Student: The site on this DUF6484 domain-containing protein from Candidatus Defluviicoccus seviourii mixes exposed backbone, small polar side chains and charges of both signs. How does a nanobody replace the water around such groups while still fitting closely?

Target sequence: MSSLRDKRSSRIEDPLASATPAVRLAGRGQEVVIGTITSVAANGDVKVNFAGTAAGLPVAALTTAVIGADDIGRRAALFFIEGDPARPLVLGLIREETTVVTAAGSDTQRAERGAALLDGERVVLTAQSEIELKCGKASITLTRAGKILIRGAYVLSRSSGANRIQGGSVEIN

Starting nanobody: QVQLQESGGGLVQAGGSLRLSCAASGSISSTASWGWYRQAPGKQREFVAISANGRTNYAGSVKGRFTISRDNAKNTVYLQMNSLEPEDTAVYYCNVHDGDDSYWGQGTQVTVSA

Predicted complex (target, then binder):
Amino acid sequence: MSSLRDKRSSRIEDPLASATPAVRLAGRGQEVVIGTITSVAANGDVKVNFAGTAAGLPVAALTTAVIGADDIGRRAALFFIEGDPARPLVLGLIREETTVVTAAGSDTQRAERGAALLDGERVVLTAQSEIELKCGKASITLTRAGKILIRGAYVLSRSSGANRIQGGSVEIN
Amino acid sequence: QVQLQESGGGLVQAGGSLRLSCAASGSISSTASWGWYRQAPGKQREFVAISANGRTNYAGSVKGRFTISRDNAKNTVYLQMNSLEPEDTAVYYCNVHDGDDSYWGQGTQVTVSA
Repeated sequence: MSSLRDKRSSRIEDPLASATPAVRLAGRGQEVVIGTITSVAANGDVKVNFAGTAAGLPVAALTTAVIGADDIGRRAALFFIEGDPARPLVLGLIREETTVVTAAGSDTQRAERGAALLDGERVVLTAQSEIELKCGKASITLTRAGKILIRGAYVLSRSSGANRIQGGSVEIN
Repeated sequence: QVQLQESGGGLVQAGGSLRLSCAASGSISSTASWGWYRQAPGKQREFVAISANGRTNYAGSVKGRFTISRDNAKNTVYLQMNSLEPEDTAVYYCNVHDGDDSYWGQGTQVTVSA
């Protein structure tokens, strides 16, 4: 080890070694810190708690994630802008486990929210009551009752193959 | 206006237990966060525990020993402190964040003797 220390002294005098004070720049060696969303103001401003806050109090944070009042109490992944613990940046929320509880004999039931599946092979949208794709006056609505409503100022149905319309009855004005 | 009053502090031997209570006077929204903080002599105030939206989170130094809980009917939050160590000696503060407002109690002293 003594010869490595001597070589360390020689390498410190190396122009490349002396030219790399930037190797100590903020961000190198910085680790993700896990914090908690403590508050969300009416204007959307977020405060977080984490170990080592300078004043021991929640700190205002910038966020790359959409965070609302329902997210208060969730854990968040934090970085610190320029390594400054007074300047936390929320990178995202830690995903919570979802527990499915059957209704048989249970007093506790969690209602399933709407969902989207994006797996690169297909896109699946699910909702309990209604799905609506809307842009101005145009819309496509799917309801729990099984209705499909297509509305717009102009509707074109076109295919290079067959264009089939089938039902118990078909009405055309 | 909301006021917070802590109670349940005191002197306890190492290894012992205490339960702190914090009662709020006034209306607190269902999305408010309730927390416990502590400040030891000569040190900065530090986060201990938070309860919000059915979630709880703890400082690493107390995880597994302390439990935060809430009684909405009594408008009260609790901190159950087990396996107390001399390093837990501090003034413990209750805190509520409710929208843009932040409320603090006066604190209750917890002293853990060796």

Tutor: At the start, its CDR2 hydrogen-bonds to the target's backbone around a short helix, between Ala69 and Gly73, while CDR1, CDR3 and framework residues cover neighbouring strands and loops. Numbering is sequential along each chain. All structures here are modelled, so every binding effect is a prediction, not a measurement.

Student: Frankly, is combining S33N, I50S and N53W bad news for binding?

Tutor: Yes, predicted binding suffers greatly. In the incumbent, our best design so far, Ser33 hydrogen-bonds to the backbone of target Thr38, Ile50 rests against target Thr36 and Thr38, and Asn53 bonds to the target backbone at Ala69, Asp70 and Ile72. The candidate cannot be placed reliably, and no single substitution can be blamed.

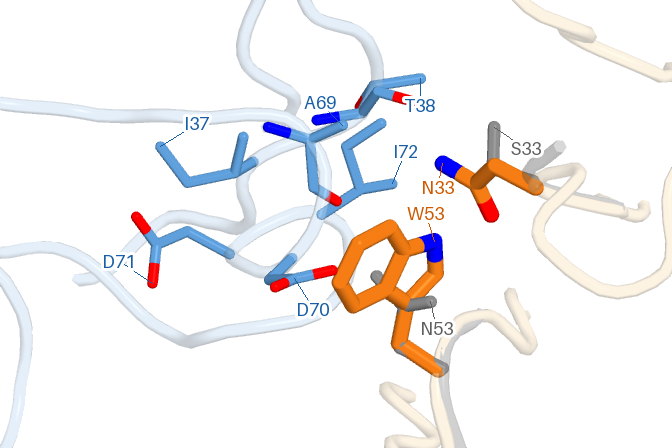
N53W and S33N overlaid on the earlier pose near target Thr38, Asp70 and Ile72, with old side chains gray, new ones orange and target residues blue. These views use one predicted model apiece and draw its polar contacts as dashes; a bond that most other predictions lack is treated as absent in the text.

Student: After S33Y, does the nanobody bind more or less tightly?

Tutor: Far less tightly, the prediction suggests. Serine's small hydroxyl lets this CDR1 position bond to the target backbone at close range. Tyrosine carries its hydroxyl beyond a bulky ring that probably does not fit, though its placement is uncertain.

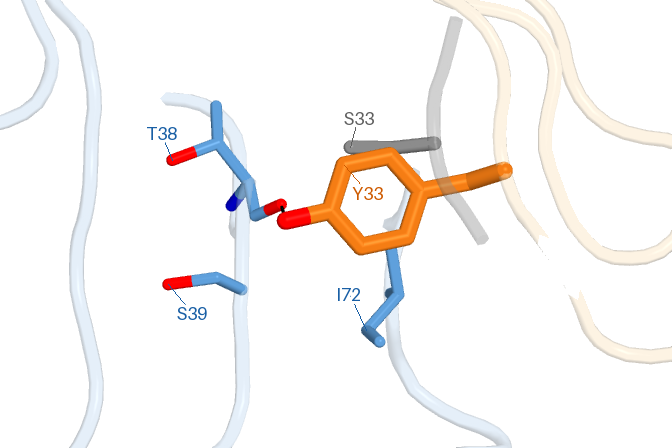
S33Y beside target Thr38, Ser39 and Ile72.

Student: Is R55V a neutral change for binding?

Tutor: No, it is predicted to be severely detrimental. Arg55 in CDR2 hydrogen-bonds to the backbone of target Asp70 and Ile72, lies against Gly73 and Arg74, and forms a salt bridge with Glu96. No dependable arrangement emerges for valine, which presumably lacks both the reach and the polarity.

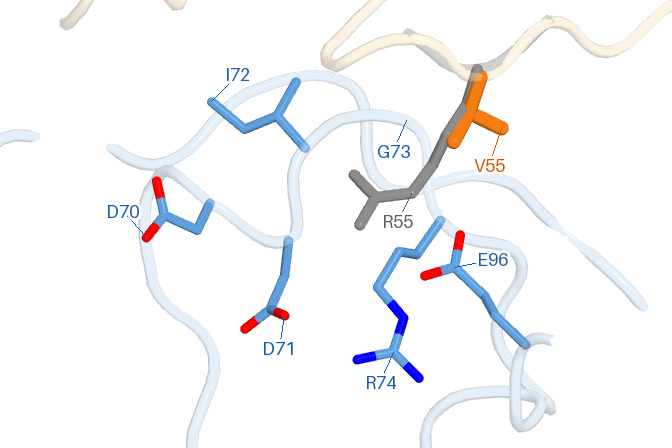
R55V overlaid on the earlier pose near target Asp70, Ile72 and Glu96.

Student: Can A52L, R55D and D100N together be regarded as beneficial?

Tutor: No, they are computed to be highly detrimental, and the binding geometry is unresolved. Aspartate at 55 might repel target Glu96. However, the candidate also enlarges Ala52, which touches target Ile72, and alters CDR3's Asp100, which bonds to the backbone of target Ala42, so the causes are entangled.

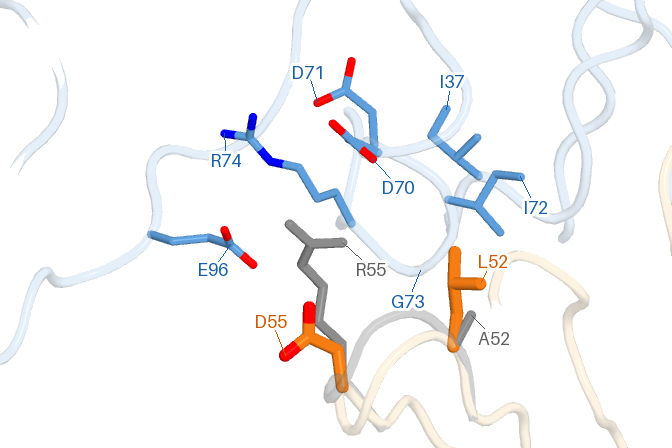
R55D and A52L overlaid on the earlier pose near target Ile72, Arg74 and Glu96.

Student: Characterise the effect of R55K on binding.

Tutor: Unfavourable: modelled binding suffers. Lysine keeps the positive charge but lacks arginine's flat guanidinium group, which can donate hydrogen bonds in several directions. Charge alone seems insufficient, although lysine's contacts here are uncertain.

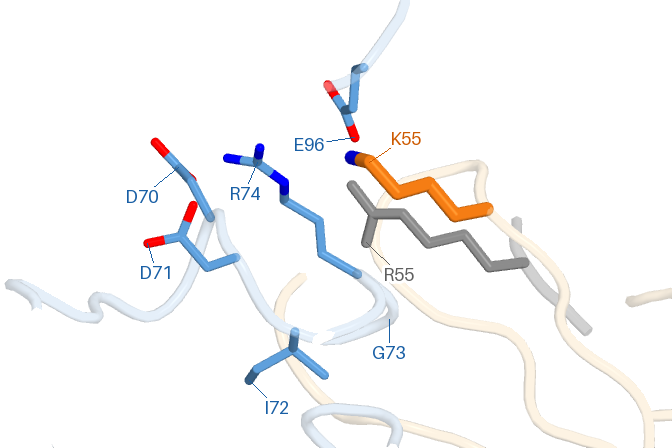
R55K beside target Asp70, Ile72 and Glu96.

Student: Does S33N by itself leave affinity intact?

Tutor: No, predicted affinity drops sharply, and no trustworthy pose results. Asparagine can hydrogen-bond, so polarity is apparently not enough beside target Thr38. Even its modest extra size may be too much.

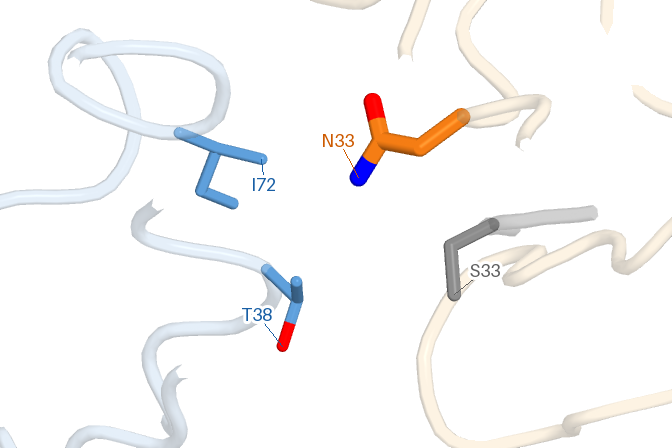
S33N beside target Thr38 and Ile72.

Student: Is S33H bad news for binding?

Tutor: Yes, binding is expected to suffer badly. Histidine's position is unclear, but like tyrosine and asparagine it is larger than serine, consistent with a cramped space against the target backbone.

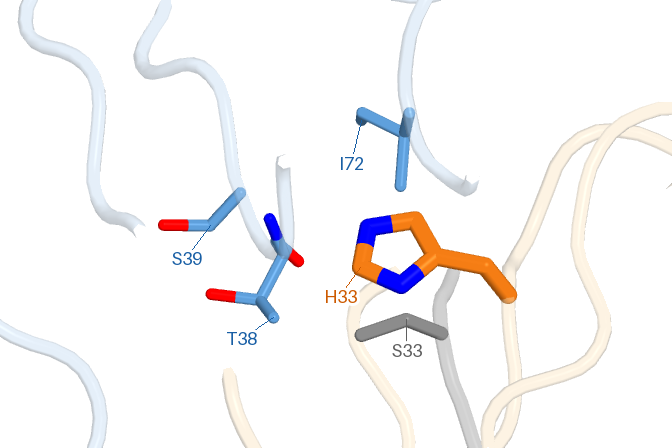
S33H beside target Thr38, Ser39 and Ile72.

Student: After R55Y, is the target held more or less tightly?

Tutor: Less tightly, in the model. Tyrosine still lies against target Gly73, Arg74 and Glu96, and adds a hydrogen bond to target Arg110. That apparently cannot repay the lost salt bridge and backbone bonds.

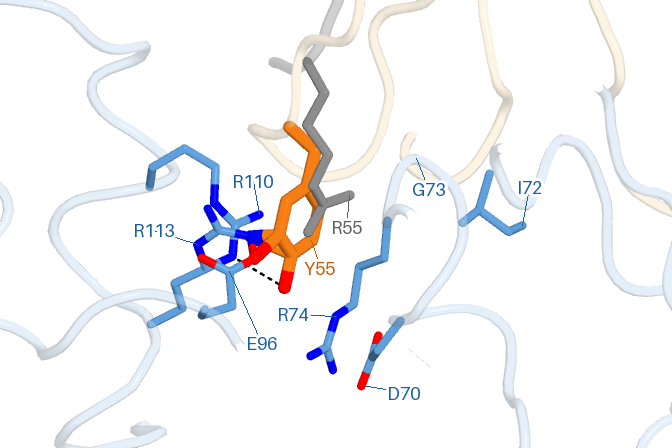
R55Y beside target Arg74, Glu96 and Arg110.

Student: Is R55W neutral as far as binding goes?

Tutor: No, it is predicted to be detrimental. Tryptophan offers a broad surface but no charge to pair with target Glu96. With its contacts unresolved, the likely lesson is that bulk cannot replace arginine's polar interactions.

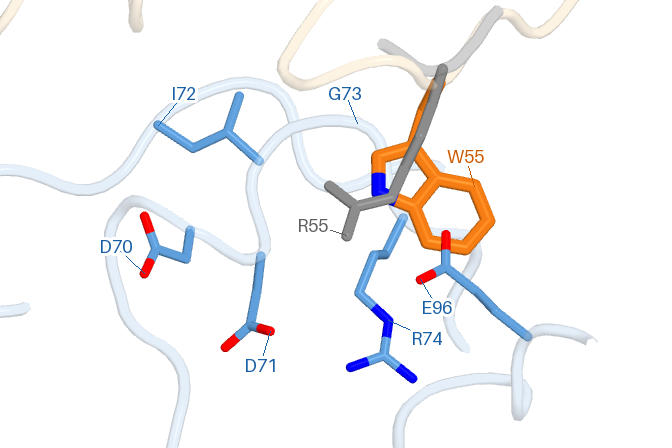
R55W overlaid on the earlier pose near target Gly73, Arg74 and Glu96.

Student: Can N53L, N57W and G99M together be considered helpful for engaging the target?

Tutor: No, they are computed to be very harmful. Leucine cannot make Asn53's side-chain hydrogen bonds, tryptophan may disrupt Asn57's bond to the backbone of target Gly73, and methionine adds bulk where CDR3's Gly99 grazes target Ser39 and Val40. Any could contribute, and there is no reliable complex to inspect.

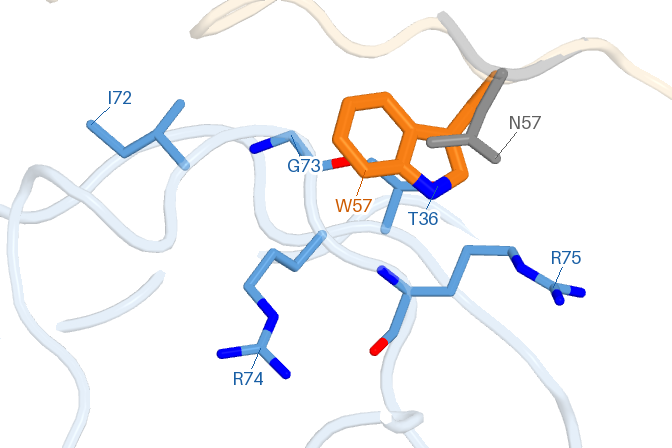
N57W overlaid on the earlier pose near target Thr36, Gly73 and Arg75.

Student: How would you characterise the effect of I50L?

Tutor: Favourable: predicted binding improves, and this candidate becomes the incumbent. Isoleucine at this CDR2 position sits against target Thr36 and Thr38, whereas leucine only brushes them, along with Ile37 and Gly73. Binder Asn57 also loses contact with target Arg75. Moving the side chain's branch point may ease the fit, but the contacts do not explain the gain.

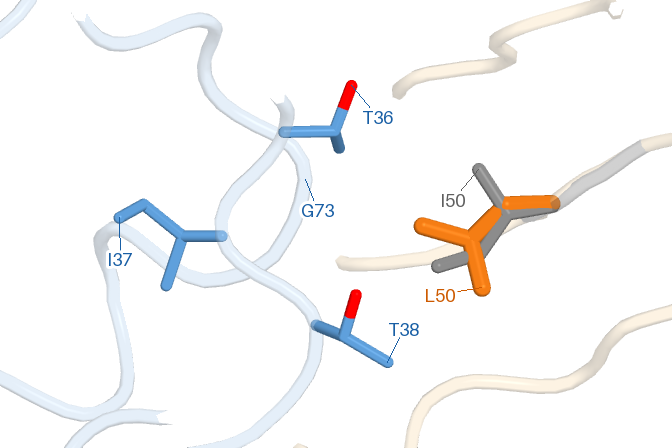
I50L near target Thr36 and Thr38, with the old binder overlaid on the new pose.

Student: Does adding R55K, N57Q and H97Q leave affinity unchanged?

Tutor: No, computed affinity increases, so all three join Leu50 in the incumbent. Lys55 keeps the salt bridge to target Glu96 but loses the backbone bonds. The longer Gln57 keeps the bond to target Gly73 and regains contact with Arg75. In CDR3, Gln97 retains target Ser39 and Pro58 but leaves Thr38. The nanobody also shifts, bringing its framework Tyr37 against target Asn49 and its Trp104 against target Pro58. No one substitution can take the credit.

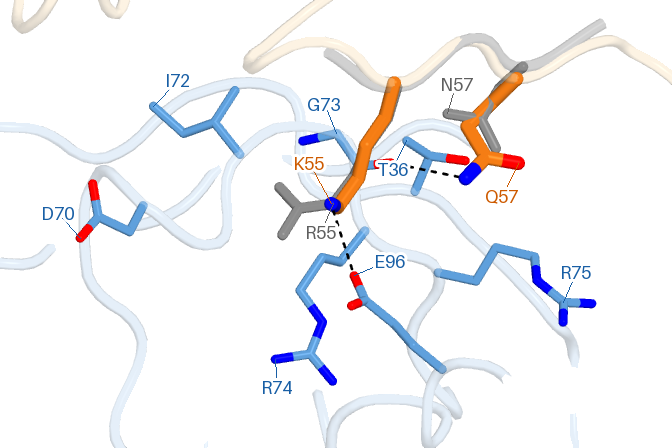
R55K and N57Q beside target Thr36, Gly73, Arg75 and Glu96.

Student: Plainly, is K55R bad news for binding?

Tutor: No, good news: predicted binding rises, and Arg55 returns to the incumbent. It recovers the backbone bonds to target Asp70 and Ile72 while keeping the salt bridge, which seems to outweigh the like charge of nearby target Arg74. The previous gain therefore probably comes despite lysine.

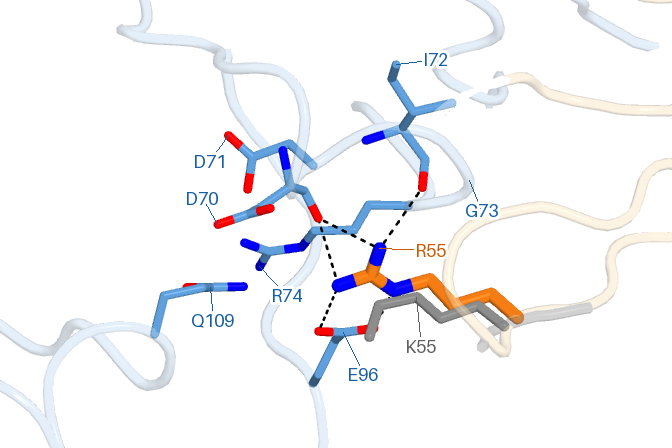
K55R beside target Asp70, Ile72, Arg74 and Glu96.

Student: After R55T, is binding stronger or weaker?

Tutor: Weaker, by the prediction, so the incumbent stays. Threonine hydrogen-bonds to the backbone of target Gly73, but this short, neutral side chain gives up the links to Asp70, Ile72 and Glu96, apparently a poor exchange.

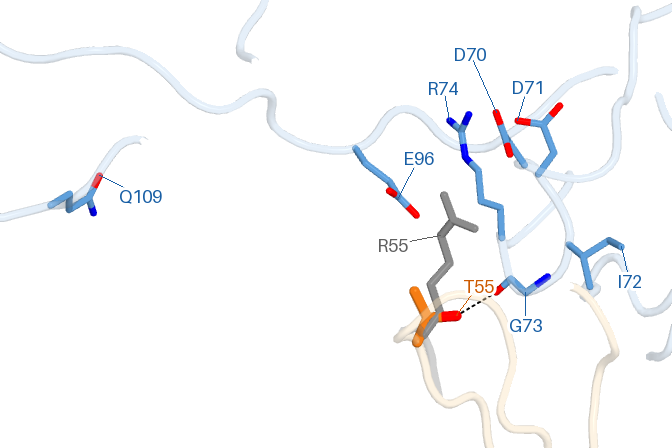
R55T beside target Ile72, Gly73 and Glu96.

Student: Is the combination of L50I, R55K and Q57N neutral?

Tutor: No, it is modelled as detrimental and is not kept. Ile50 regains contact with target Thr36 while Asn57 loses it, and binder Ser33 settles against target Thr38. Lys55 again lacks the backbone bonds. The result agrees with the single substitutions at 50 and 55, but does not isolate position 57.

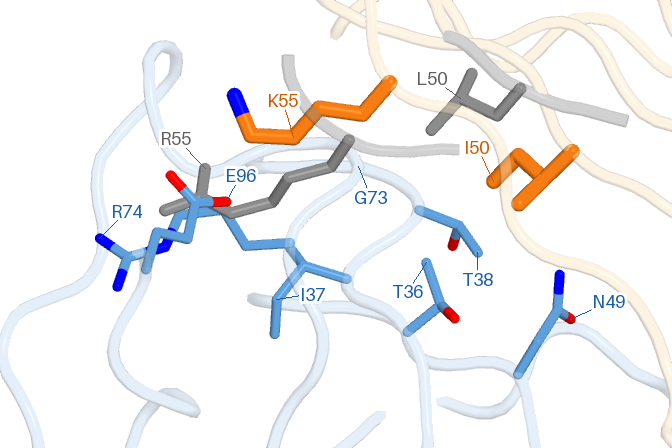
R55K and L50I beside target Thr36, Thr38 and Glu96.

Student: Which design comes out best overall?

Tutor: The one carrying I50L, N57Q and H97Q, with Arg55 retained. It is predicted to bind far better than the start, with moderate confidence in the modelled interface.

Final sequence: QVQLQESGGGLVQAGGSLRLSCAASGSISSTASWGWYRQAPGKQREFVALSANGRTQYAGSVKGRFTISRDNAKNTVYLQMNSLEPEDTAVYYCNVQDGDDSYWGQGTQVTVSA

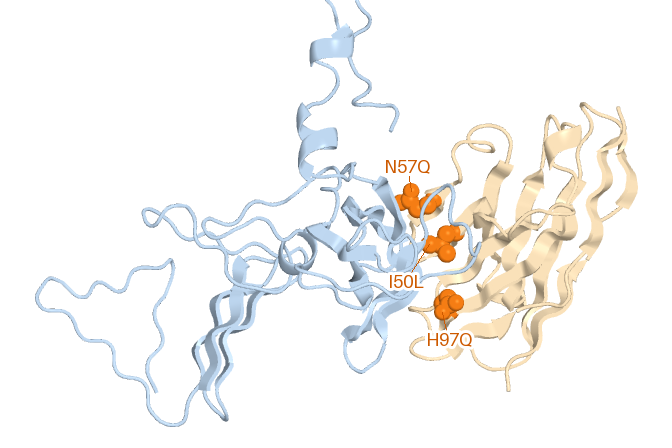
The final complex, with the target pale blue, the binder pale orange, and I50L, N57Q and H97Q as orange spheres.

Student: So what does this target want from a binder?

Tutor: The predictions favor precisely placed hydrogen bonds to its backbone. On the binder, that means a small serine at 33 facing target Thr38, and arginine at 55, which both bonds to backbone and pairs with target Glu96. Binder Asn53 and Asp100 also bond to backbone, though neither is changed alone.

Leucine is preferred over isoleucine at 50, while the glutamines at 57 and 97 are supported only as a pair. Framework Tyr37, Phe47 and Trp104 supply aromatic contact around target Asn49 and Pro58. The predictions argue against enlarging position 33, and against trading Arg55 for a short or aromatic side chain, or even for lysine.